# Designing a minibinder against a Lactiplantibacillus plantarum DUF4428 protein

The target was a DUF4428 domain-containing protein from Lactiplantibacillus plantarum.

Target sequence: PMSKKCDVCGNKLKMFKSVPVIDGKVCHDCMKKIGVDYVELPLSMSIEEILTVKEIKDLQANNQIIDPQKRWAEYKNKLKQEKI

Starting binder: MSPRELAELVDDAIEVYYEELRAALSGGSFRFILARNPDLAARRERLRRAAERNPIVRMIVHIAQRYFLRLYRRLRRRRQ

Here is the predicted structure of the unmutated complex.
Amino acid sequence: PMSKKCDVCGNKLKMFKSVPVIDGKVCHDCMKKIGVDYVELPLSMSIEEILTVKEIKDLQANNQIIDPQKRWAEYKNKLKQEKI
Amino acid sequence: MSPRELAELVDDAIEVYYEELRAALSGGSFRFILARNPDLAARRERLRRAAERNPIVRMIVHIAQRYFLRLYRRLRRRRQ
Repeated sequence: PMSKKCDVCGNKLKMFKSVPVIDGKVCHDCMKKIGVDYVELPLSMSIEEILTVKEIKDLQANNQIIDPQKRWAEYKNKLKQEKI
Repeated sequence: MSPRELAELVDDAIEVYYEELRAALSGGSFRFILARNPDLAARRERLRRAAERNPIVRMIVHIAQRYFLRLYRRLRRRRQ
């Protein structure tokens, strides 16, 4: 990813307004949108997982009937099964 | 903000991110640790609120996050 842009939204990162994750950087606004506290250091969370959570939250905002806890749990189970 | 208050927030950040690092290295859950440790959860919430109000605290948070992520990468790589 580009060194000075958010890996989720592509906007330019402002000084000290990003959260590092294992494979990139995410701006504070994107972290807020997915409901993750930006002072949190999600060492095990990848850009792909963050994008997945954002997609689920976007679908909820558009009045889609989706259980986000179940959807996220299913996604994480698929990841574990693929790594076996 | 007073120097004493700033020092306390630095201590909060170090404690919180050390526990996140420890959980990540052991394959444990930081969210489970927070549920069992109300003092740590309170420190994290205090840090979050201060960072919303004060750009110096945001700088401290960012520096601490980068330090502990770098340390995690080193420790994880050596164990593999």

All structures and binding outcomes here were computed, with no experimental measurements behind them.

Mutant 1. Q65W, in helix 4 of the binder, gave a predicted loss against the starting design. It exchanged a polar amide for a bulky aromatic ring. Neither version could be placed reliably on the target, so no contacts explained the loss, and the starting design remained the running best.

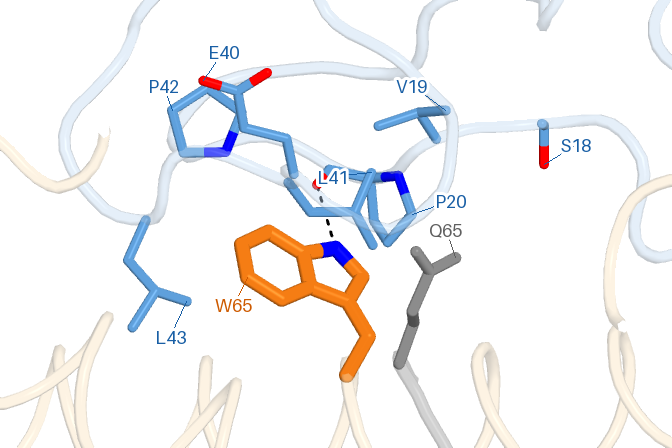
Binder substitution Q65W is shown with the old side chain in gray, the new one in orange, and target residues, including P20, E40 and L41, in blue. These views use one predicted model apiece and draw its polar contacts as dashes; the discussion ignores those that don't recur across predictions.

Mutant 2. R76K, near the end of helix 4, left predicted binding about the same. Lysine preserved the positive charge on a somewhat shorter side chain. The binder's position on the target stayed uncertain, and R76 was retained.

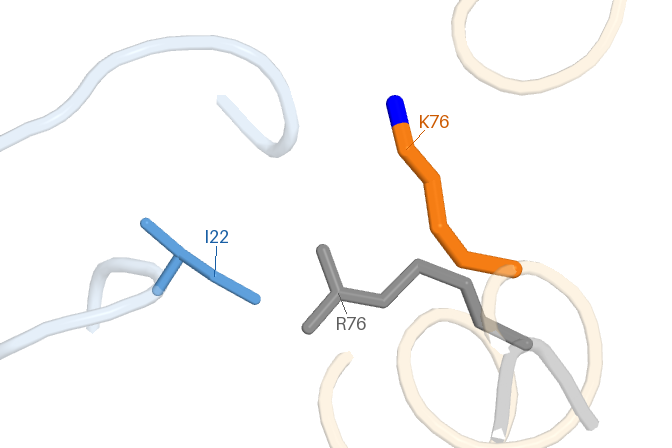
Binder substitution R76K is shown with target I22.

Mutant 3. With Q65D, in helix 4, the result was a predicted loss. Aspartate shortened the side chain and added a negative charge, but without a dependable model of either complex, the cost could not be traced to a contact. Q65 stayed.

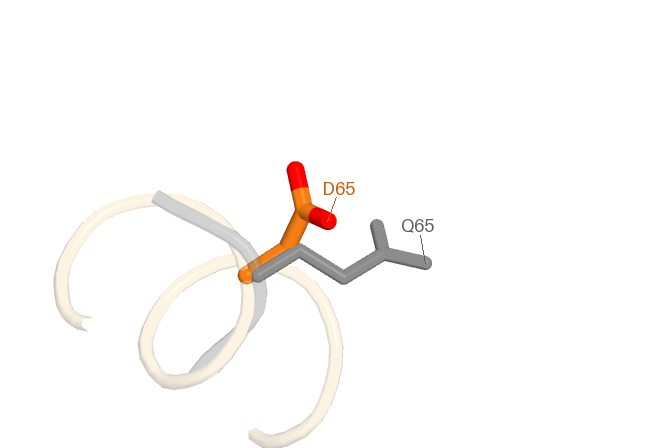
Binder substitution Q65D is shown with no target residue close enough to draw.

Mutant 4. R58L, early in helix 4, produced a large predicted gain. The binder, previously without a well-defined placement, now settled with L58 against target F16 and K17. Leucine probably suited the phenyl ring and the hydrocarbon stretch of the lysine, whereas arginine would have brought a positive charge close to that of K17. This mutant became the running best.

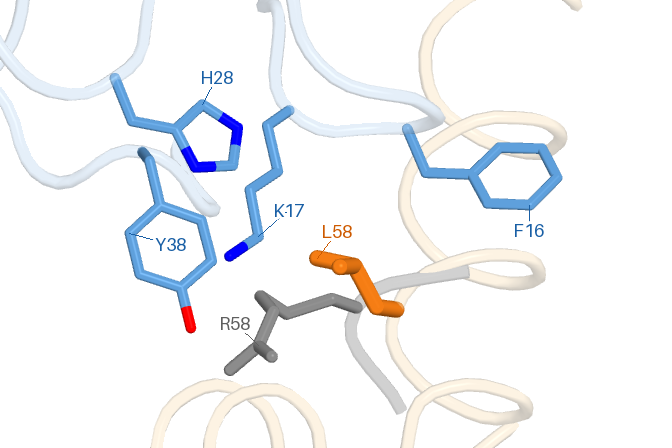
Binder substitution R58L is shown with target F16, K17, H28 and Y38.

Mutant 5. N54S, in the loop before helix 4, made no appreciable difference to the prediction. Neither asparagine nor serine touched the target consistently. A backbone hydrogen bond between binder R48 and target Y38 disappeared, apparently at little cost. The substitution was not carried forward.

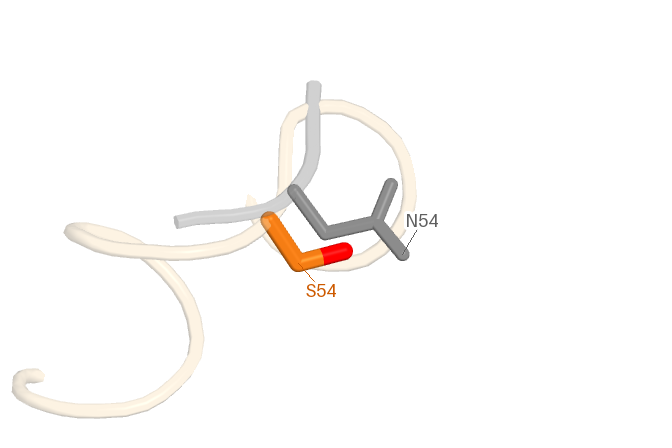
Binder substitution N54S is shown with no target residue in drawing range.

Mutant 6. A large predicted loss followed F30L, in helix 2. F30 had made no persistent contact with the target, yet with leucine the binder could no longer be placed reliably. Direct contacts did not explain this, although the aromatic ring may have helped hold the binder's own helices in position. F30 was kept.

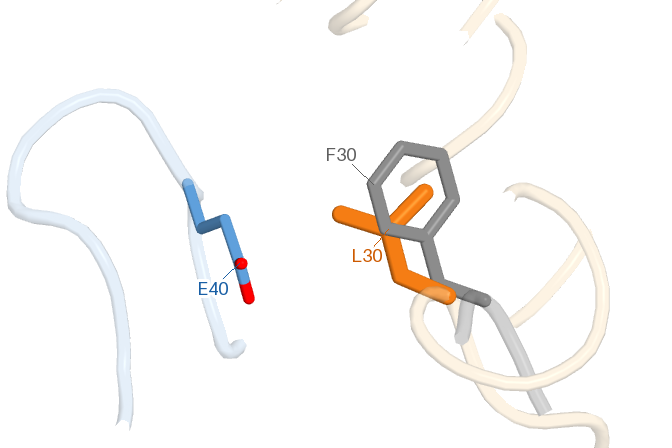
Binder substitution F30L is shown with target E40.

Mutant 7. L58Y, in helix 4, brought a large predicted loss. Leucine had rested against target F16 and K17, while tyrosine left the arrangement of the complex uncertain. Since both arginine and tyrosine fared much worse than leucine, this patch seemed to prefer a compact nonpolar side chain. The running best kept L58.

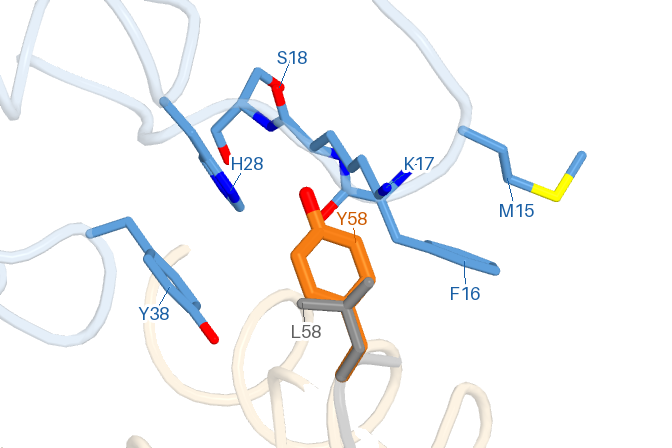
Binder substitution L58Y is shown with target residues including F16, K17 and Y38.

Mutant 8. Predicted binding was essentially unchanged by Y67F, in helix 4. The substitution removed only a hydroxyl group, and neither ring engaged the target steadily, which suggested that the hydroxyl mattered little to the interface. Y67 remained in place.

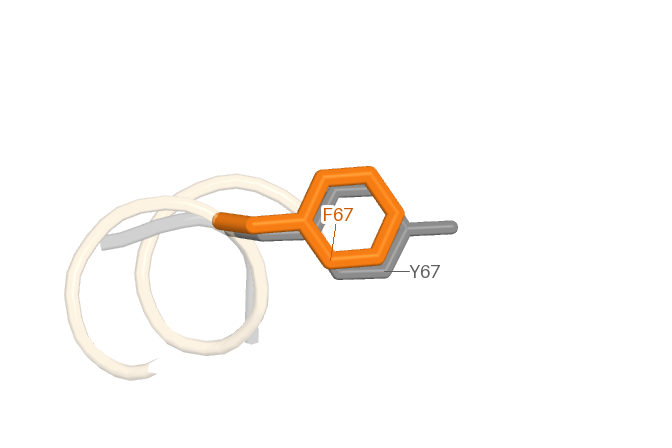
Binder substitution Y67F is shown with no target residue near enough to include.

Mutant 9. V61Y, in helix 4, was set aside after a large predicted loss. Valine had made a hydrophobic contact with target V39, and the mutant had no trustworthy binding arrangement. A space suited to a small branched side chain probably could not accommodate a tyrosine ring.

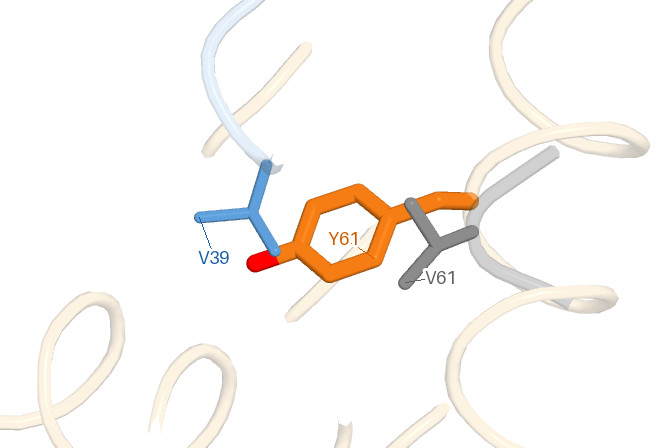
Binder substitution V61Y is shown with target V39.

Mutant 10. For E20H, in helix 1, the outcome was a large predicted gain. Like glutamate, histidine lay against target E40 and L41 and hydrogen-bonded to the L41 backbone. The likely benefit was removing a negative charge beside E40 while preserving that bond. Other contacts shifted too and may have contributed: binder F30 now met target E40, while binder R48 lost its packing and backbone hydrogen bond with target Y38. The running best now carried both R58L and E20H.

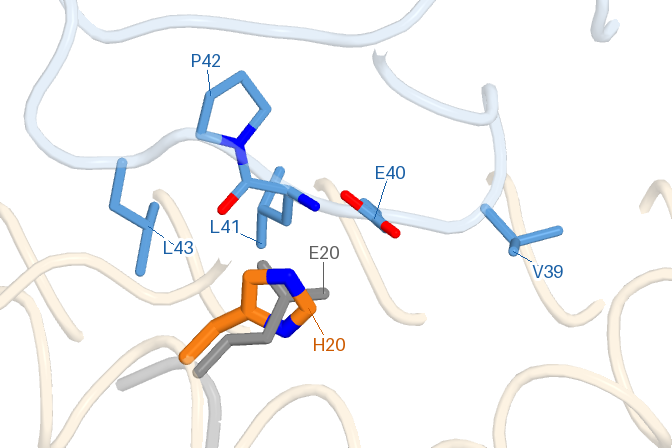
Binder substitution E20H is shown with target V39, E40, L41, P42 and L43.

Mutant 11. H62D, in helix 4, registered a predicted loss. Both side chains touched target F16, but a charged carboxylate was probably a poorer partner for that ring than histidine. One helical turn away, binder R66 also lost its hydrogen bond to the backbone of target S18 and its contact with target P20. H62 was retained.

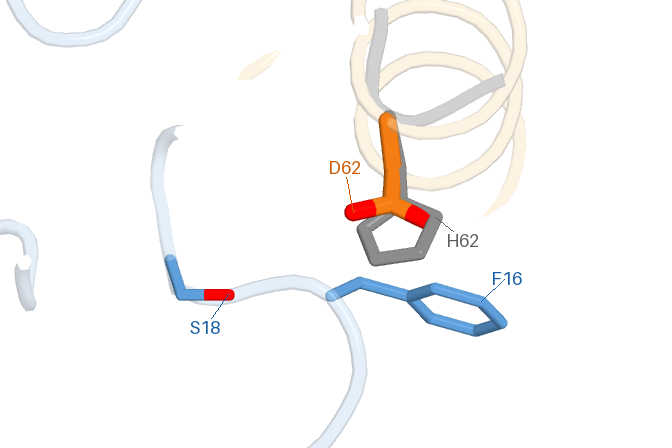
Binder substitution H62D is shown with target F16 and S18.

Mutant 12. The helix 1 substitution Y17M led to a large predicted loss. Tyrosine had nestled against target V39 and L41 and hydrogen-bonded to the V39 backbone. Methionine, though hydrophobic, offered neither the ring nor the hydroxyl, which may explain why the mutant found no convincing position on the target. Y17 stayed.

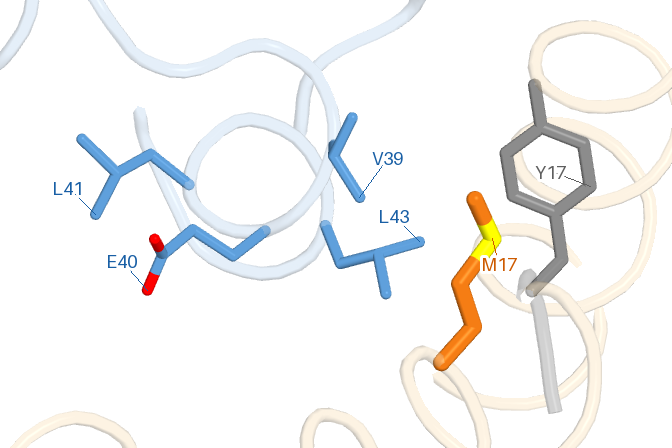
Binder substitution Y17M is shown with target V39, E40, L41 and L43.

Mutant 13. A24I, also in helix 1, came out as a large predicted loss. Alanine's methyl group had sat against target L43, and with isoleucine the binding arrangement became uncertain. The surfaces probably approached too closely here for a larger, branched side chain, however hydrophobic. The running best kept A24.

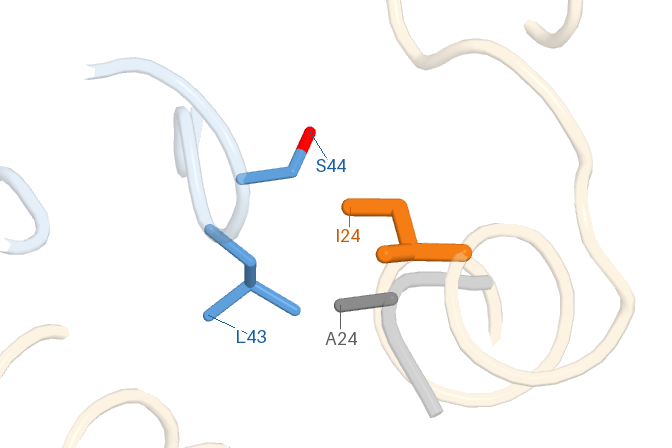
Binder substitution A24I is shown with target L43 and S44.

Mutant 14. L69F, in helix 4, resulted in a large predicted loss and was dropped. Phenylalanine reached the same target residues as leucine: P20, V21, I22 and L43. However, binder Q65 lost contact with target P20, and binder R73 lost its hydrogen bond to the backbone of target I22. The larger ring may have wedged the helix outward, disturbing its neighbors a turn away on either side.

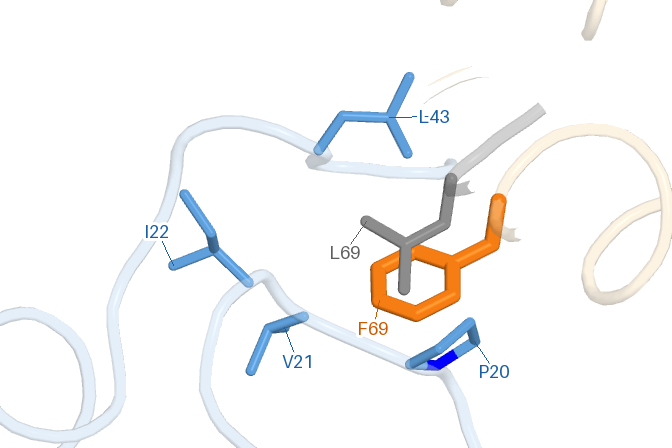
Binder substitution L69F is shown with target P20, V21, I22 and L43.

Mutant 15. Q65W, in helix 4, was tried again, now alongside R58L and E20H, and gave a large predicted loss. In the running best, glutamine fitted against target P20 and L41 and hydrogen-bonded to the target backbone at Y38, V39 and E40. With tryptophan, no reliable complex emerged. Its indole probably crowded the site and could not replace an amide that both donates and accepts hydrogen bonds. Q65 was kept.

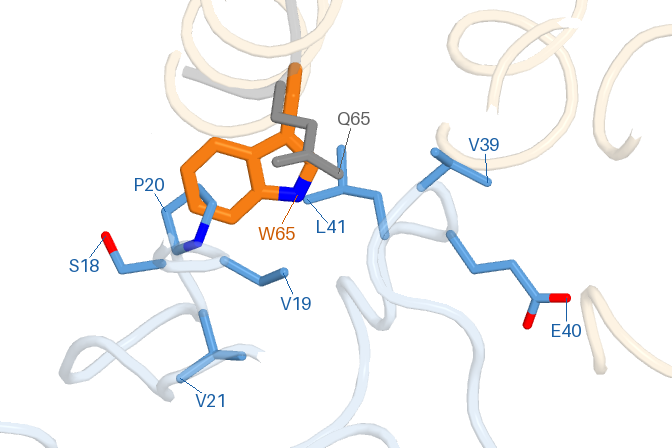
Binder substitution Q65W is shown with target residues including P20, V39, E40 and L41.

Mutant 16. A predicted loss came with H20M, in helix 1. Methionine still leaned on target E40 and L41 but lacked histidine's hydrogen bond to the L41 backbone. Elsewhere, binder R48 regained its backbone hydrogen bond with target Y38, and binder V61 lost contact with target V39. Packing without a negative charge thus seemed to supply only part of what histidine offered, and H20 stayed.

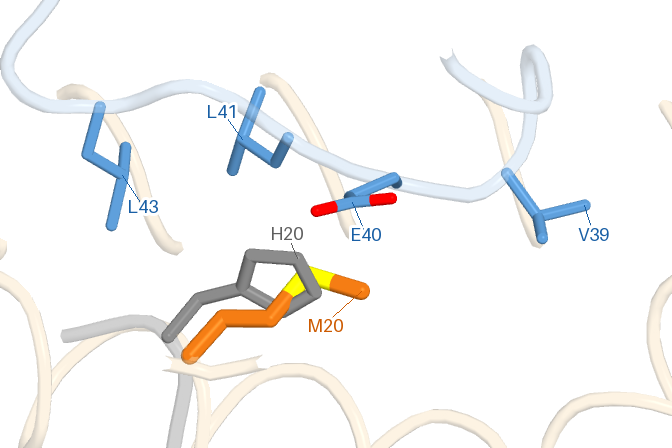
Binder substitution H20M is shown with target V39, E40, L41 and L43.

The best design overall was mutant 10, which combined E20H and R58L. It showed a large predicted gain over the start and had a confidently modelled interface.

Final binder: MSPRELAELVDDAIEVYYEHLRAALSGGSFRFILARNPDLAARRERLRRAAERNPIVLMIVHIAQRYFLRLYRRLRRRRQ

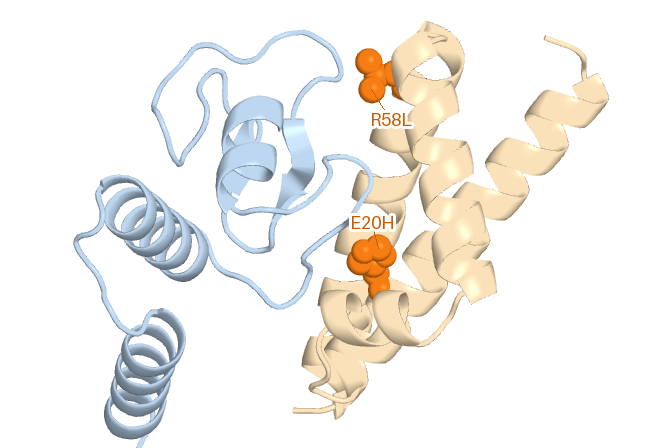
The whole final complex is shown with the target in pale blue, the binder in pale orange, and the side chains changed by E20H and R58L as orange spheres.

Against this target, the predictions favor closely fitted hydrophobic contacts combined with hydrogen bonds to the target's backbone, chiefly from binder helices 1 and 4. Target F16 and K17 are best met by a compact nonpolar side chain at binder position 58, with M59 and H62 also covering F16. Along the target stretch from Y38 to L41, the preferred binder residues both pack and hydrogen-bond: tyrosine at 17, glutamine at 65, and at 20 a histidine, which avoids a negative charge beside target E40.

Modest size is favored at binder A24 against target L43, binder V61 against target V39, and binder L69 against target P20, V21, I22 and L43. Phenylalanine is preferred to leucine at binder position 30, for reasons that remain unclear. The final model also has binder R44 forming salt bridges with target D37 and E40, and binder R66 and R73 hydrogen-bonding to target S18 and I22, respectively, although those binder positions were never substituted. The predictions argue against extra bulk at binder positions 24, 61 and 69, arginine or tyrosine at 58, acidic residues at 20, 62 and 65, and any substitution that gives up the hydrogen bonds made by 17, 20 or 65.